# Fitting a nanobody to a Lachnospiraceae Hpt domain-containing protein

Target sequence: MTEEMKRELEQAGIRTEQALERFMGNEMLLERFLKKFLDDPNYGKLMKAMEEGDPKRAFEAAHTLKGVAGNLSMEPLMDAAGRITEALRKDRWEEAEALKPRIRAVYEETAGALKRIF

Starting nanobody: EVQLVESGGGLVQPGGSLRLSCAASGRLSNALQMGWFRQAPGKGRELVASISAGDGTTYYPDSVEGRFTISRDNAKRMVYLQMNSLRAEDTAVYYCAALILLSELFPTDYWGQGTQVTVSS

This is the structural model for those sequences.
């Protein structure tokens, strides 16, 4: 990865040094997983489950999305997905619904940056 | 399940050499990366070498580059760390680690128990 690509990832909230440590210094491997994130279905599953009023599927998607974002050090997305996960864990559906605009904005920023870079 | 067992640690004088071995067992077909970390007392754990399970590309931080060499033997399921020109600051517990792909986007790290390396006069 170029220094320009790393700077753009950092501007999108992806902590590249932390992620690289998790991938044992292998930048090509990190890049591979960042590209694969664009095909991750869990954001779409979360939005669909919330539209359909299905708290169980919404929880599963949010929890998985949090894990995927955490593995890639996508801190804003990990935090947004985590907040929805905790709201759903507590059966606070209205709280989870109120968090949708935040996760949409964060997801679009993160995915948008990846699309521009890759 | 993946298990990693390190060996080869010990006491060595400055300038000396040691070869660490890591015996890996279990499901390794989905391994992505293997490596060695070290942790000195009171410090965080740091990467010292890694090798790609795919094409064998290696990585070394500046602190050990030119002195340490990672290699592996897939037939024997072994990963090695050759440490040359050892210095007092290389004193640490050394851990073998593996990054295994368990599901599409969930790489999972596995760790050995560690082996002590002490570099002292």
């Amino acid at each position: 990865m170029t220094e320009e690509m790393k700077r753009e990832l950092e501007q999108a909230g992806i902590r590249t040094e932390q992620a690289l440590e998790r991938f044992m210094g292998n930048e090509m491997l990190l890049e591979r997983f960042l590209k694969k994130f664009l095909d991750d279905p869990n954001y779409g599953k979360l939005m669909k489950a919330m539209e359909e009023g299905d708290p169980k599927r919404a929880f599963e998607a949010a929890h998985t999305l949090k894990g995927v974002a955490g593995n890639l050090s996508m801190e804003p997305l990990m935090d947004a997905a985590g907040r929805i996960t905790e709201a759903l864990r507590k059966d606070r559906w209205e709280e989870a619904e109120a968090l949708k605009p935040r996760i949409r904005a964060v997801y679009e920023e993160t995915a948008g940056a990846l699309k521009r870079i890759f | 399940e993946v298990q990693l067992v390190e060996s080869g640690g010990g006491l060595v004088q400055p300038g000396g050499s040691l070869r660490l071995s890591c015996a890996a067992s279990g499901r390794l077909s989905n391994a992505l990366q293997m490596g060695w970390f070290r942790q000195a007392p009171g410090k965080g754990r740091e990467l010292v070498a890694s090798i790609s399970a795919g094409d064998g590309t290696t990585y070394y931080p500046d602190s050990v580059e030119g002195r340490f060499t990672i290699s592996r033997d897939n037939a024997k399921r072994m990963v090695y760390l050759q440490m040359n020109s050892l210095r007092a600051e290389d004193t640490a517990v050394y851990y073998c680690a593996a990054l295994i792909l368990l599901s599409e986007l969930f790489p999972t790290d596995y760790w050995g128990q560690g082996t002590q390396v002490t570099v002292s006069s």

The site on this Hpt domain-containing protein is mostly helical, with loop residues including Met24, Gly25, Asn26 and Asp40. Numbering runs sequentially along each chain, without an antibody scheme.

The nanobody's third binding loop, CDR3, lays Leu99, Leu101, Leu105, Phe106 and Pro107 over a surface that includes target Phe23, Phe33 and Val68. CDR1's Leu32 meets target Leu29 and Phe33. Binder Gln33, Phe37, Leu47 and Ser50 gather around target Met24, with Gln33 also hydrogen-bonding to target Asn26.

The structures here are computed, so every effect on binding is a prediction rather than a measurement. Each trial alters the baseline, meaning the best design so far.

## Trial 1: Phe106Leu

Problem: What happens when CDR3's Phe106 trades its aromatic ring for a smaller, branched leucine?

Solution: Predicted binding stays about the same, and the baseline stands. Phenylalanine rests against target Thr64, Gly67 and Val68, whereas leucine keeps only Val68. A salt bridge appears between binder Glu104 and target Lys36, possibly offsetting the lost packing.

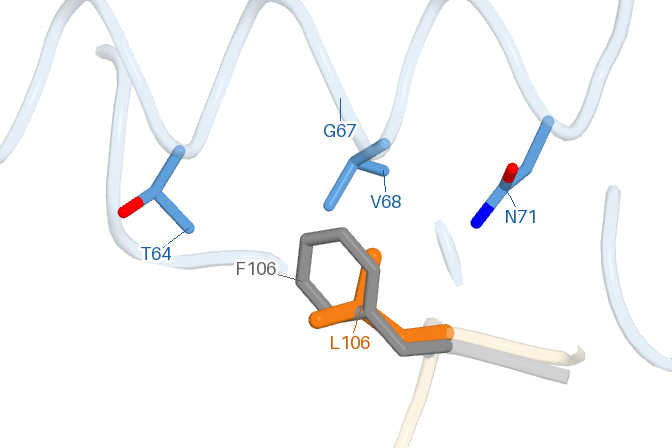
Phe106Leu, with the old side chain in gray, the new one in orange, and target Thr64, Gly67, Val68 and Asn71 in blue. The close-ups each come from a single predicted structure, whose polar contacts are dashed; the description keeps to bonds found in a majority of the models.

## Trial 2: Ser103Arg

Problem: How does a long, positively charged arginine fare in place of CDR3's Ser103?

Solution: The substitution is predicted to be harmless, but offers no gain and is not kept. Neither residue makes lasting contact with the target, so the charge apparently finds no partner.

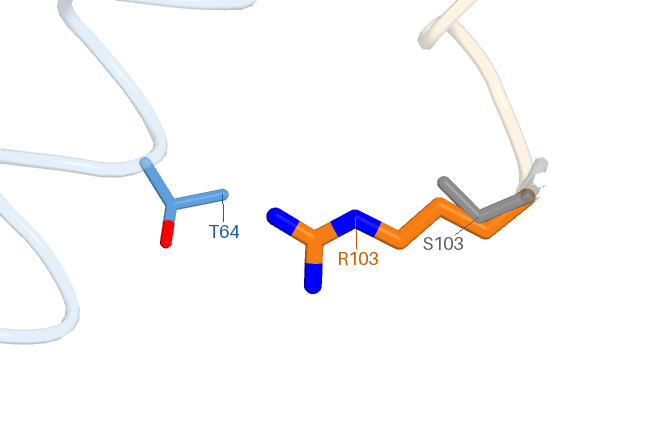
Ser103Arg, shown with target Thr64.

## Trial 3: Ser52Asp

Problem: What follows from replacing the hydroxyl of CDR2's Ser52 with aspartate's carboxylate?

Solution: Computed binding holds level, so serine stays. Serine only grazes target Asn26, while aspartate hydrogen-bonds to it, and binder Tyr59 also gains packing and a hydrogen bond there. Such bonds may do little more than replace those that polar groups make with water.

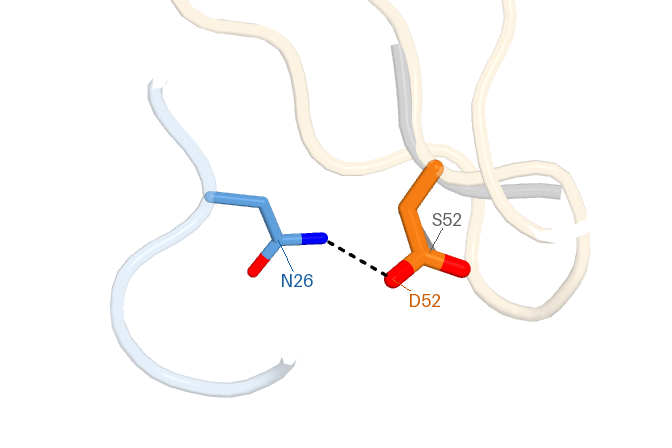
Ser52Asp beside target Asn26.

## Trial 4: Leu105Tyr

Problem: How does the interface respond to a larger, hydroxyl-bearing ring at CDR3 position 105?

Solution: The modelled interaction is about as strong as before, and leucine remains. Leucine contacts target Phe33, Lys36, Asp40 and Val68, and its backbone hydrogen-bonds to Asn71. Tyrosine instead meets target Lys36, Asp39, Asp40 and Pro41, bonding to the Asp39 backbone.

Nearby, binder Phe106 exchanges target Thr64 for Asn71, the binder's Pro107 backbone bonds to that asparagine, and binder Glu104 pairs with target Lys36. Gains and losses seem to cancel.

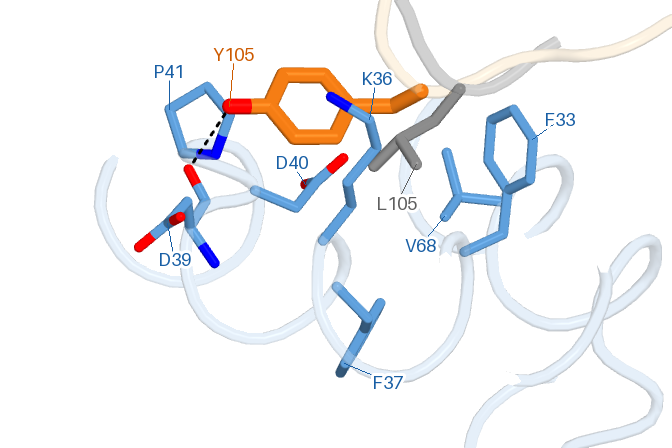
Leu105Tyr among target Phe33, Lys36, Phe37, Asp39, Asp40, Pro41 and Val68.

## Trial 5: Asp55Thr

Problem: What is the effect of swapping CDR2's negatively charged Asp55 for neutral threonine?

Solution: Predicted binding is essentially unchanged, as is the baseline. Neither side chain engages the target steadily. Binder Tyr59 again picks up packing and a hydrogen bond with target Asn26, without evident benefit.

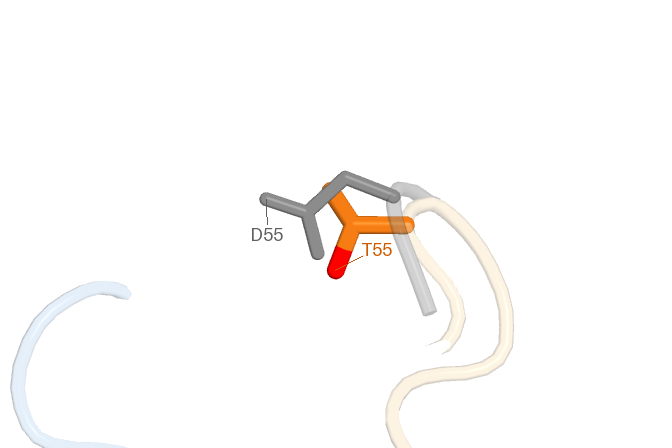
Asp55Thr, with no target residue near enough to draw.

## Trial 6: Asp109Thr

Problem: What does the same exchange do at CDR3 position 109?

Solution: The design is predicted to bind better, and Asp109Thr enters the baseline. Aspartate has no steady target contact, and threonine just brushes target Met24. Elsewhere, binder Tyr59 packs against and hydrogen-bonds to target Asn26, and binder Glu104 forms a salt bridge with target Lys36.

Those contacts also arise in neutral trials, so they do not clearly explain the gain. Removing a charge near the nonpolar methionine may make that region easier to bury.

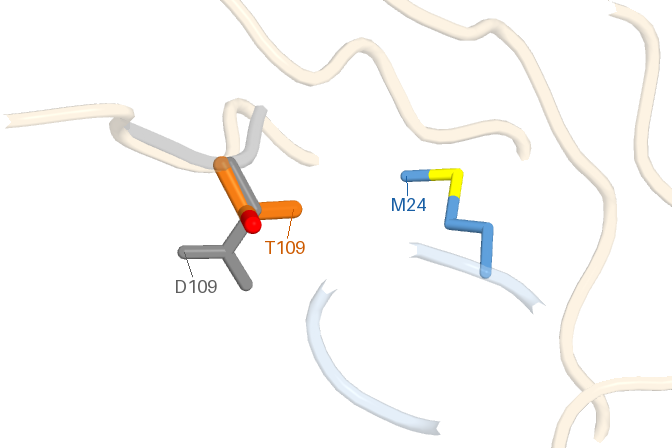
Asp109Thr near target Met24.

## Trial 7: Phe106Leu

Problem: With Thr109 in place, how does leucine compare with phenylalanine at CDR3 position 106?

Solution: Computed binding hardly moves, and phenylalanine is retained. Both residues lie against target Gly67 and Val68, suggesting that leucine can cover this patch about as well as the ring.

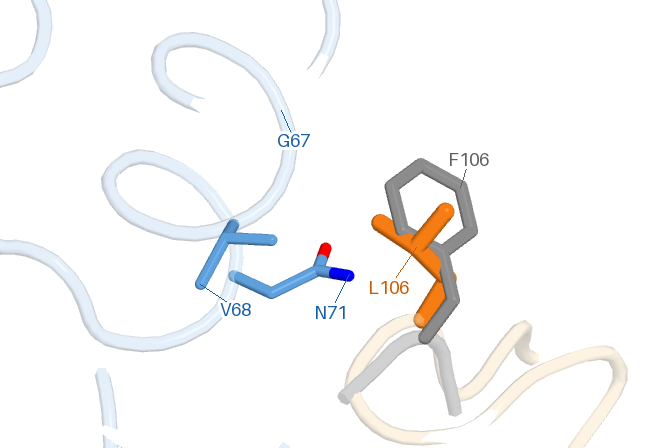
Phe106Leu with target Gly67, Val68 and Asn71.

## Trial 8: Pro107Ile

Problem: What happens when CDR3's rigid Pro107 becomes a branched, hydrophobic isoleucine?

Solution: The modelled interaction gets stronger, making Asp109Thr + Pro107Ile the baseline. Isoleucine preserves proline's contacts with target Phe23 and Phe33 and reaches Arg22 and Asn71 as well. Binder Leu105 also gains contact with target Phe37.

Isoleucine probably fills the space beside these aromatic rings more fully. Releasing proline's backbone constraint may also let the loop settle differently.

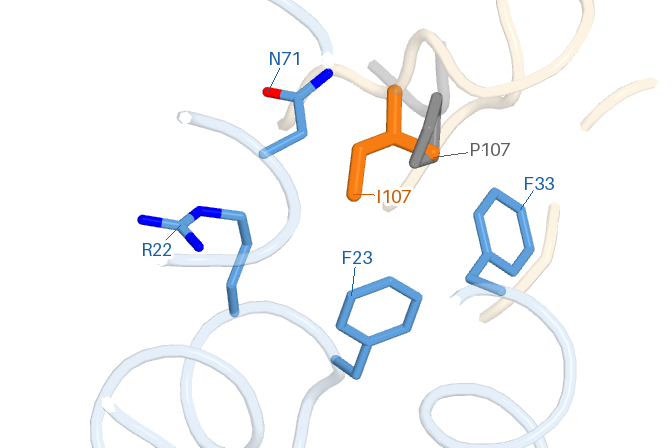
Pro107Ile among target Arg22, Phe23, Phe33 and Asn71.

## Trial 9: Phe106Leu

Problem: How does leucine fare at position 106 now that its CDR3 neighbor is Ile107?

Solution: Computed binding goes up, and the baseline becomes Asp109Thr + Pro107Ile + Phe106Leu. Leucine keeps target Gly67 and Val68 but gives up phenylalanine's contact with Thr64, so contacts alone do not account for the result.

Because this substitution is neutral in both trials with Pro107, its value appears to depend on Ile107. Perhaps the smaller side chain fits more comfortably in the altered loop.

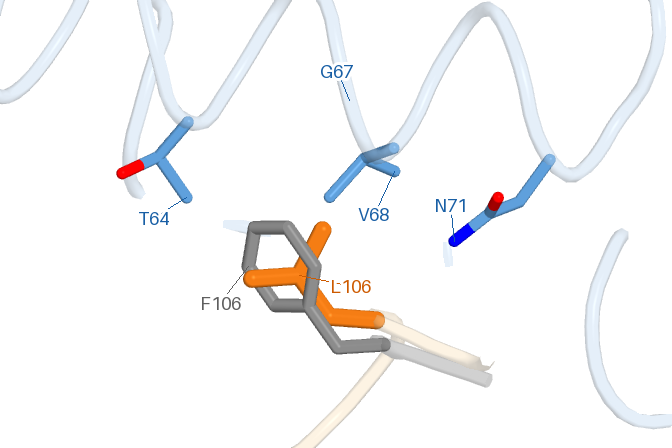
Phe106Leu alongside target Thr64, Gly67, Val68 and Asn71.

## Trial 10: Ser52Asp

Problem: What does aspartate at CDR2 position 52 do in combination with the revised CDR3?

Solution: It is predicted to be neither helpful nor harmful, and is not carried forward. Once more, a hydrogen bond to target Asn26 replaces serine's glancing touch. The cost of stripping water from the carboxylate may consume what the bond provides.

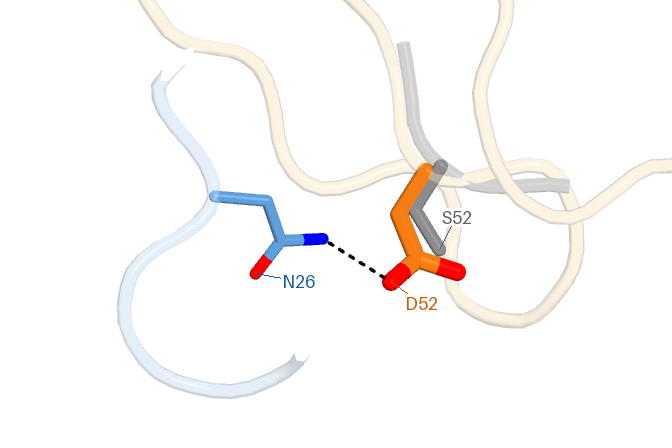
Ser52Asp next to target Asn26.

## Trial 11: Ser50Phe

Problem: What comes of replacing CDR2's small, polar Ser50 with a hydrophobic phenylalanine?

Solution: Predicted binding is far weaker, so the baseline keeps serine. Serine nestles against target Met24 and hydrogen-bonds to its backbone. Phenylalanine loses both interactions and contacts target Asn26 instead. Binder Leu47 also loses target Met24, and binder Tyr59 loses target Gly25.

The ring has no hydroxyl to make the bond, and its bulk likely pushes the target loop out of its seat.

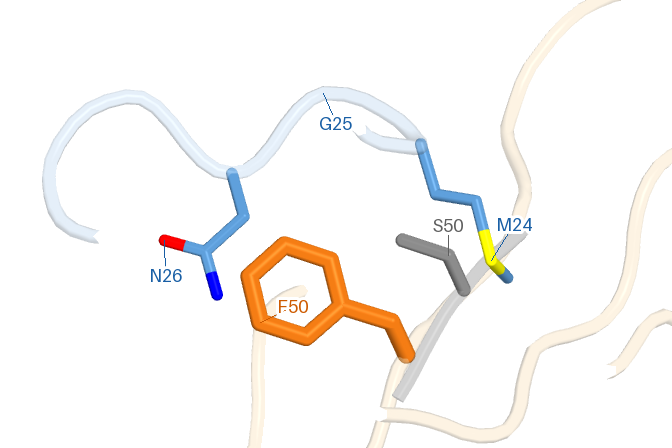
Ser50Phe with target Met24, Gly25 and Asn26.

## Trial 12: Thr57Gly

Problem: How does the design respond when glycine removes the side chain of CDR2's Thr57?

Solution: It is predicted to bind about equally well, and threonine stays. Neither residue holds a target contact, which may explain the tolerance. The salt bridge from binder Glu104 to target Lys36 appears again, with no apparent advantage.

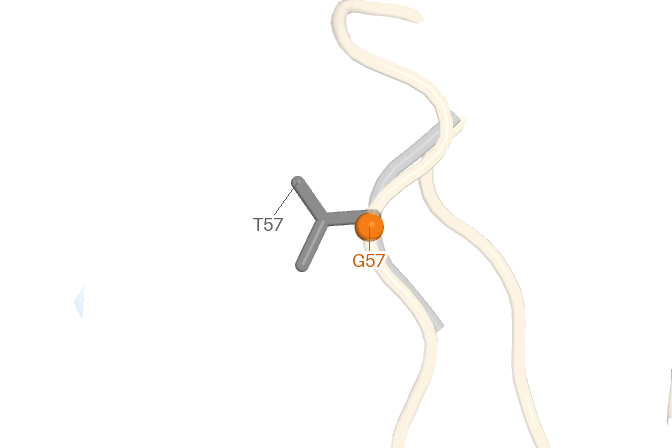
Thr57Gly, with no target residue close enough to be shown.

## Trial 13: Ser52Asn

Problem: What does asparagine's neutral amide do at CDR2 position 52?

Solution: Computed binding is much the same, leaving the baseline intact. Like serine, asparagine only skims target Asn26. With serine, aspartate and asparagine performing alike, this position seems indifferent among small polar residues.

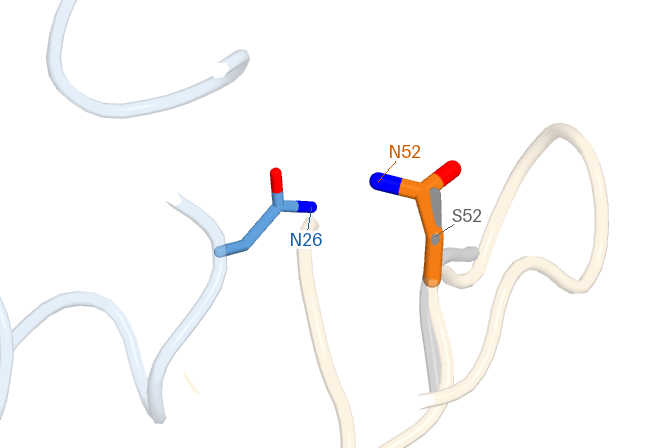
Ser52Asn near target Asn26.

## Trial 14: Tyr59Val

Problem: How does compact valine compare with CDR2's aromatic Tyr59?

Solution: The substitution is predicted to be harmless, though it is not adopted. Both side chains lean on target Gly25, and binder Glu104 gains its salt bridge to target Lys36. Tyrosine's ring and hydroxyl appear dispensable here.

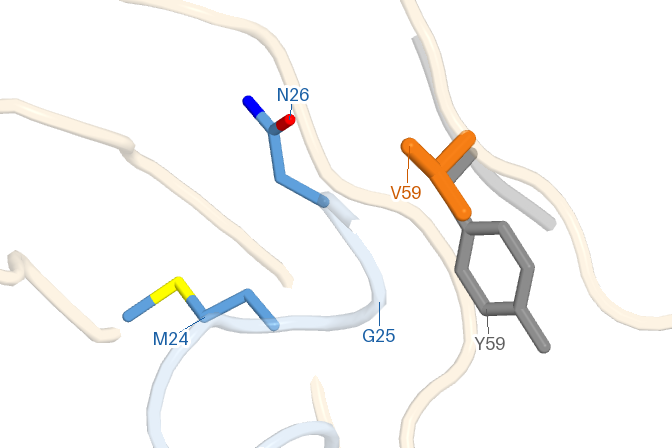
Tyr59Val beside target Met24, Gly25 and Asn26.

## Trial 15: Leu105Phe

Problem: What happens if CDR3 position 105 stays hydrophobic but becomes aromatic?

Solution: The modelled interaction keeps roughly its strength, and leucine is retained. Phenylalanine shares leucine's contacts with target Lys36, Asp40 and Val68, but exchanges target Phe33 and Phe37 for Asp39 and Pro41. The extra bulk seems to relocate the packing without improving it.

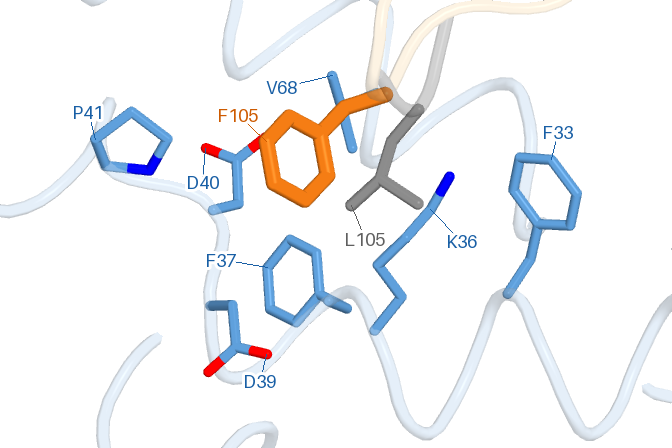
Leu105Phe among target Phe33, Lys36, Phe37, Asp39, Asp40, Pro41 and Val68.

## Trial 16: Leu105Asn

Problem: How does asparagine, polar but close to leucine in shape, fare at the same position?

Solution: Predicted binding remains comparable, and the baseline does not change. Asparagine keeps target Val68 and hydrogen-bonds to Asp40, while losing target Phe33, Lys36 and Phe37. At this border between nonpolar and charged surface, a polar bond may compensate for lost packing.

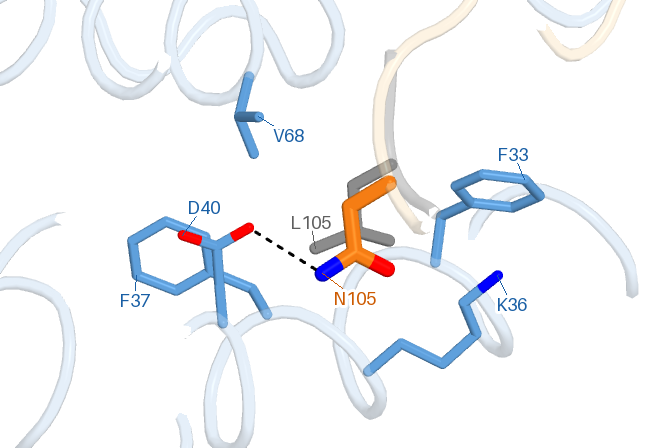
Leu105Asn with target Phe33, Lys36, Phe37, Asp40 and Val68.

## Trial 17: Leu105Tyr

Problem: What does tyrosine do at position 105 when CDR3 also carries Leu106, Ile107 and Thr109?

Solution: Computed binding is again about level, so leucine stays. Tyrosine retains target Lys36, Asp40 and Val68, leaves target Phe33 and Phe37, and reaches Pro41 and Asp39, hydrogen-bonding to the latter's backbone. This looks like another even trade.

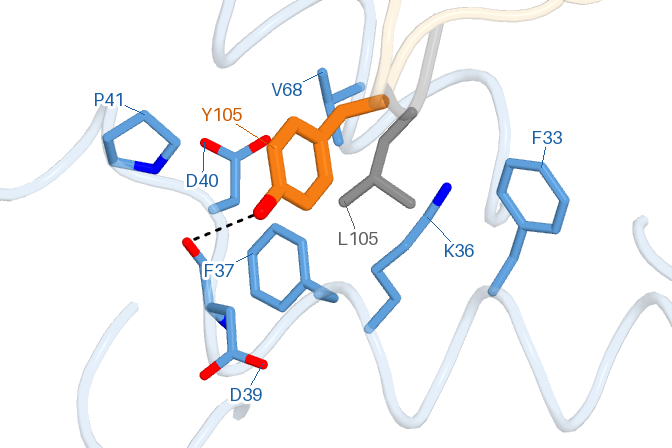
Leu105Tyr alongside target Phe33, Lys36, Phe37, Asp39, Asp40, Pro41 and Val68.

## What this target wants from a binder

The best design carries Phe106Leu + Pro107Ile + Asp109Thr. It is predicted to bind far better than the starting nanobody, and its interface is modelled with confidence.

Final nanobody: EVQLVESGGGLVQPGGSLRLSCAASGRLSNALQMGWFRQAPGKGRELVASISAGDGTTYYPDSVEGRFTISRDNAKRMVYLQMNSLRAEDTAVYYCAALILLSELLITTYWGQGTQVTVSS

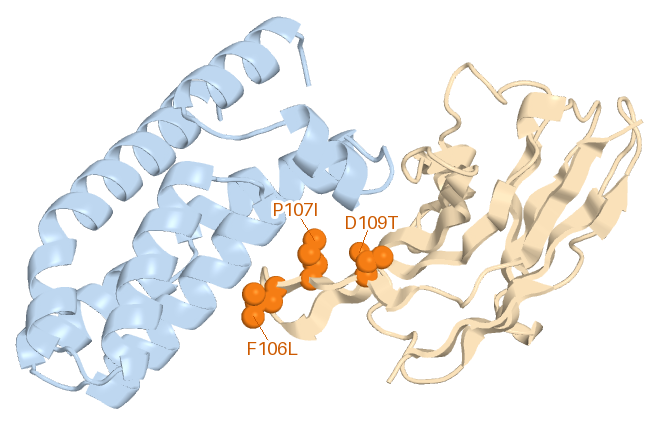
The whole final complex, with the target in pale blue, the binder in pale orange, and the side chains from Phe106Leu + Pro107Ile + Asp109Thr as orange spheres.

The predictions favor branched hydrophobic side chains over the target's helices. Binder Leu32, Leu99, Leu101 and Ile107 together cover target Phe23, Leu29 and Phe33, and the Ile107 backbone hydrogen-bonds to target Asn71. With Ile107 present, leucine is preferred to phenylalanine at binder position 106, facing target Gly67 and Val68.

Around target Met24, the models place binder Gln33 and framework residues Phe37 and Leu47, none of which is varied here. They favor a small, hydrogen-bonding serine at binder position 50 and neutral threonine over aspartate at 109.

Binder position 105 accepts leucine, aromatic residues or asparagine, and the substitutions tried at 52, 55, 57, 59 and 103 make little predicted difference. The predictions argue against a bulky ring at position 50, and against assuming that an added hydrogen bond or salt bridge will by itself improve the design.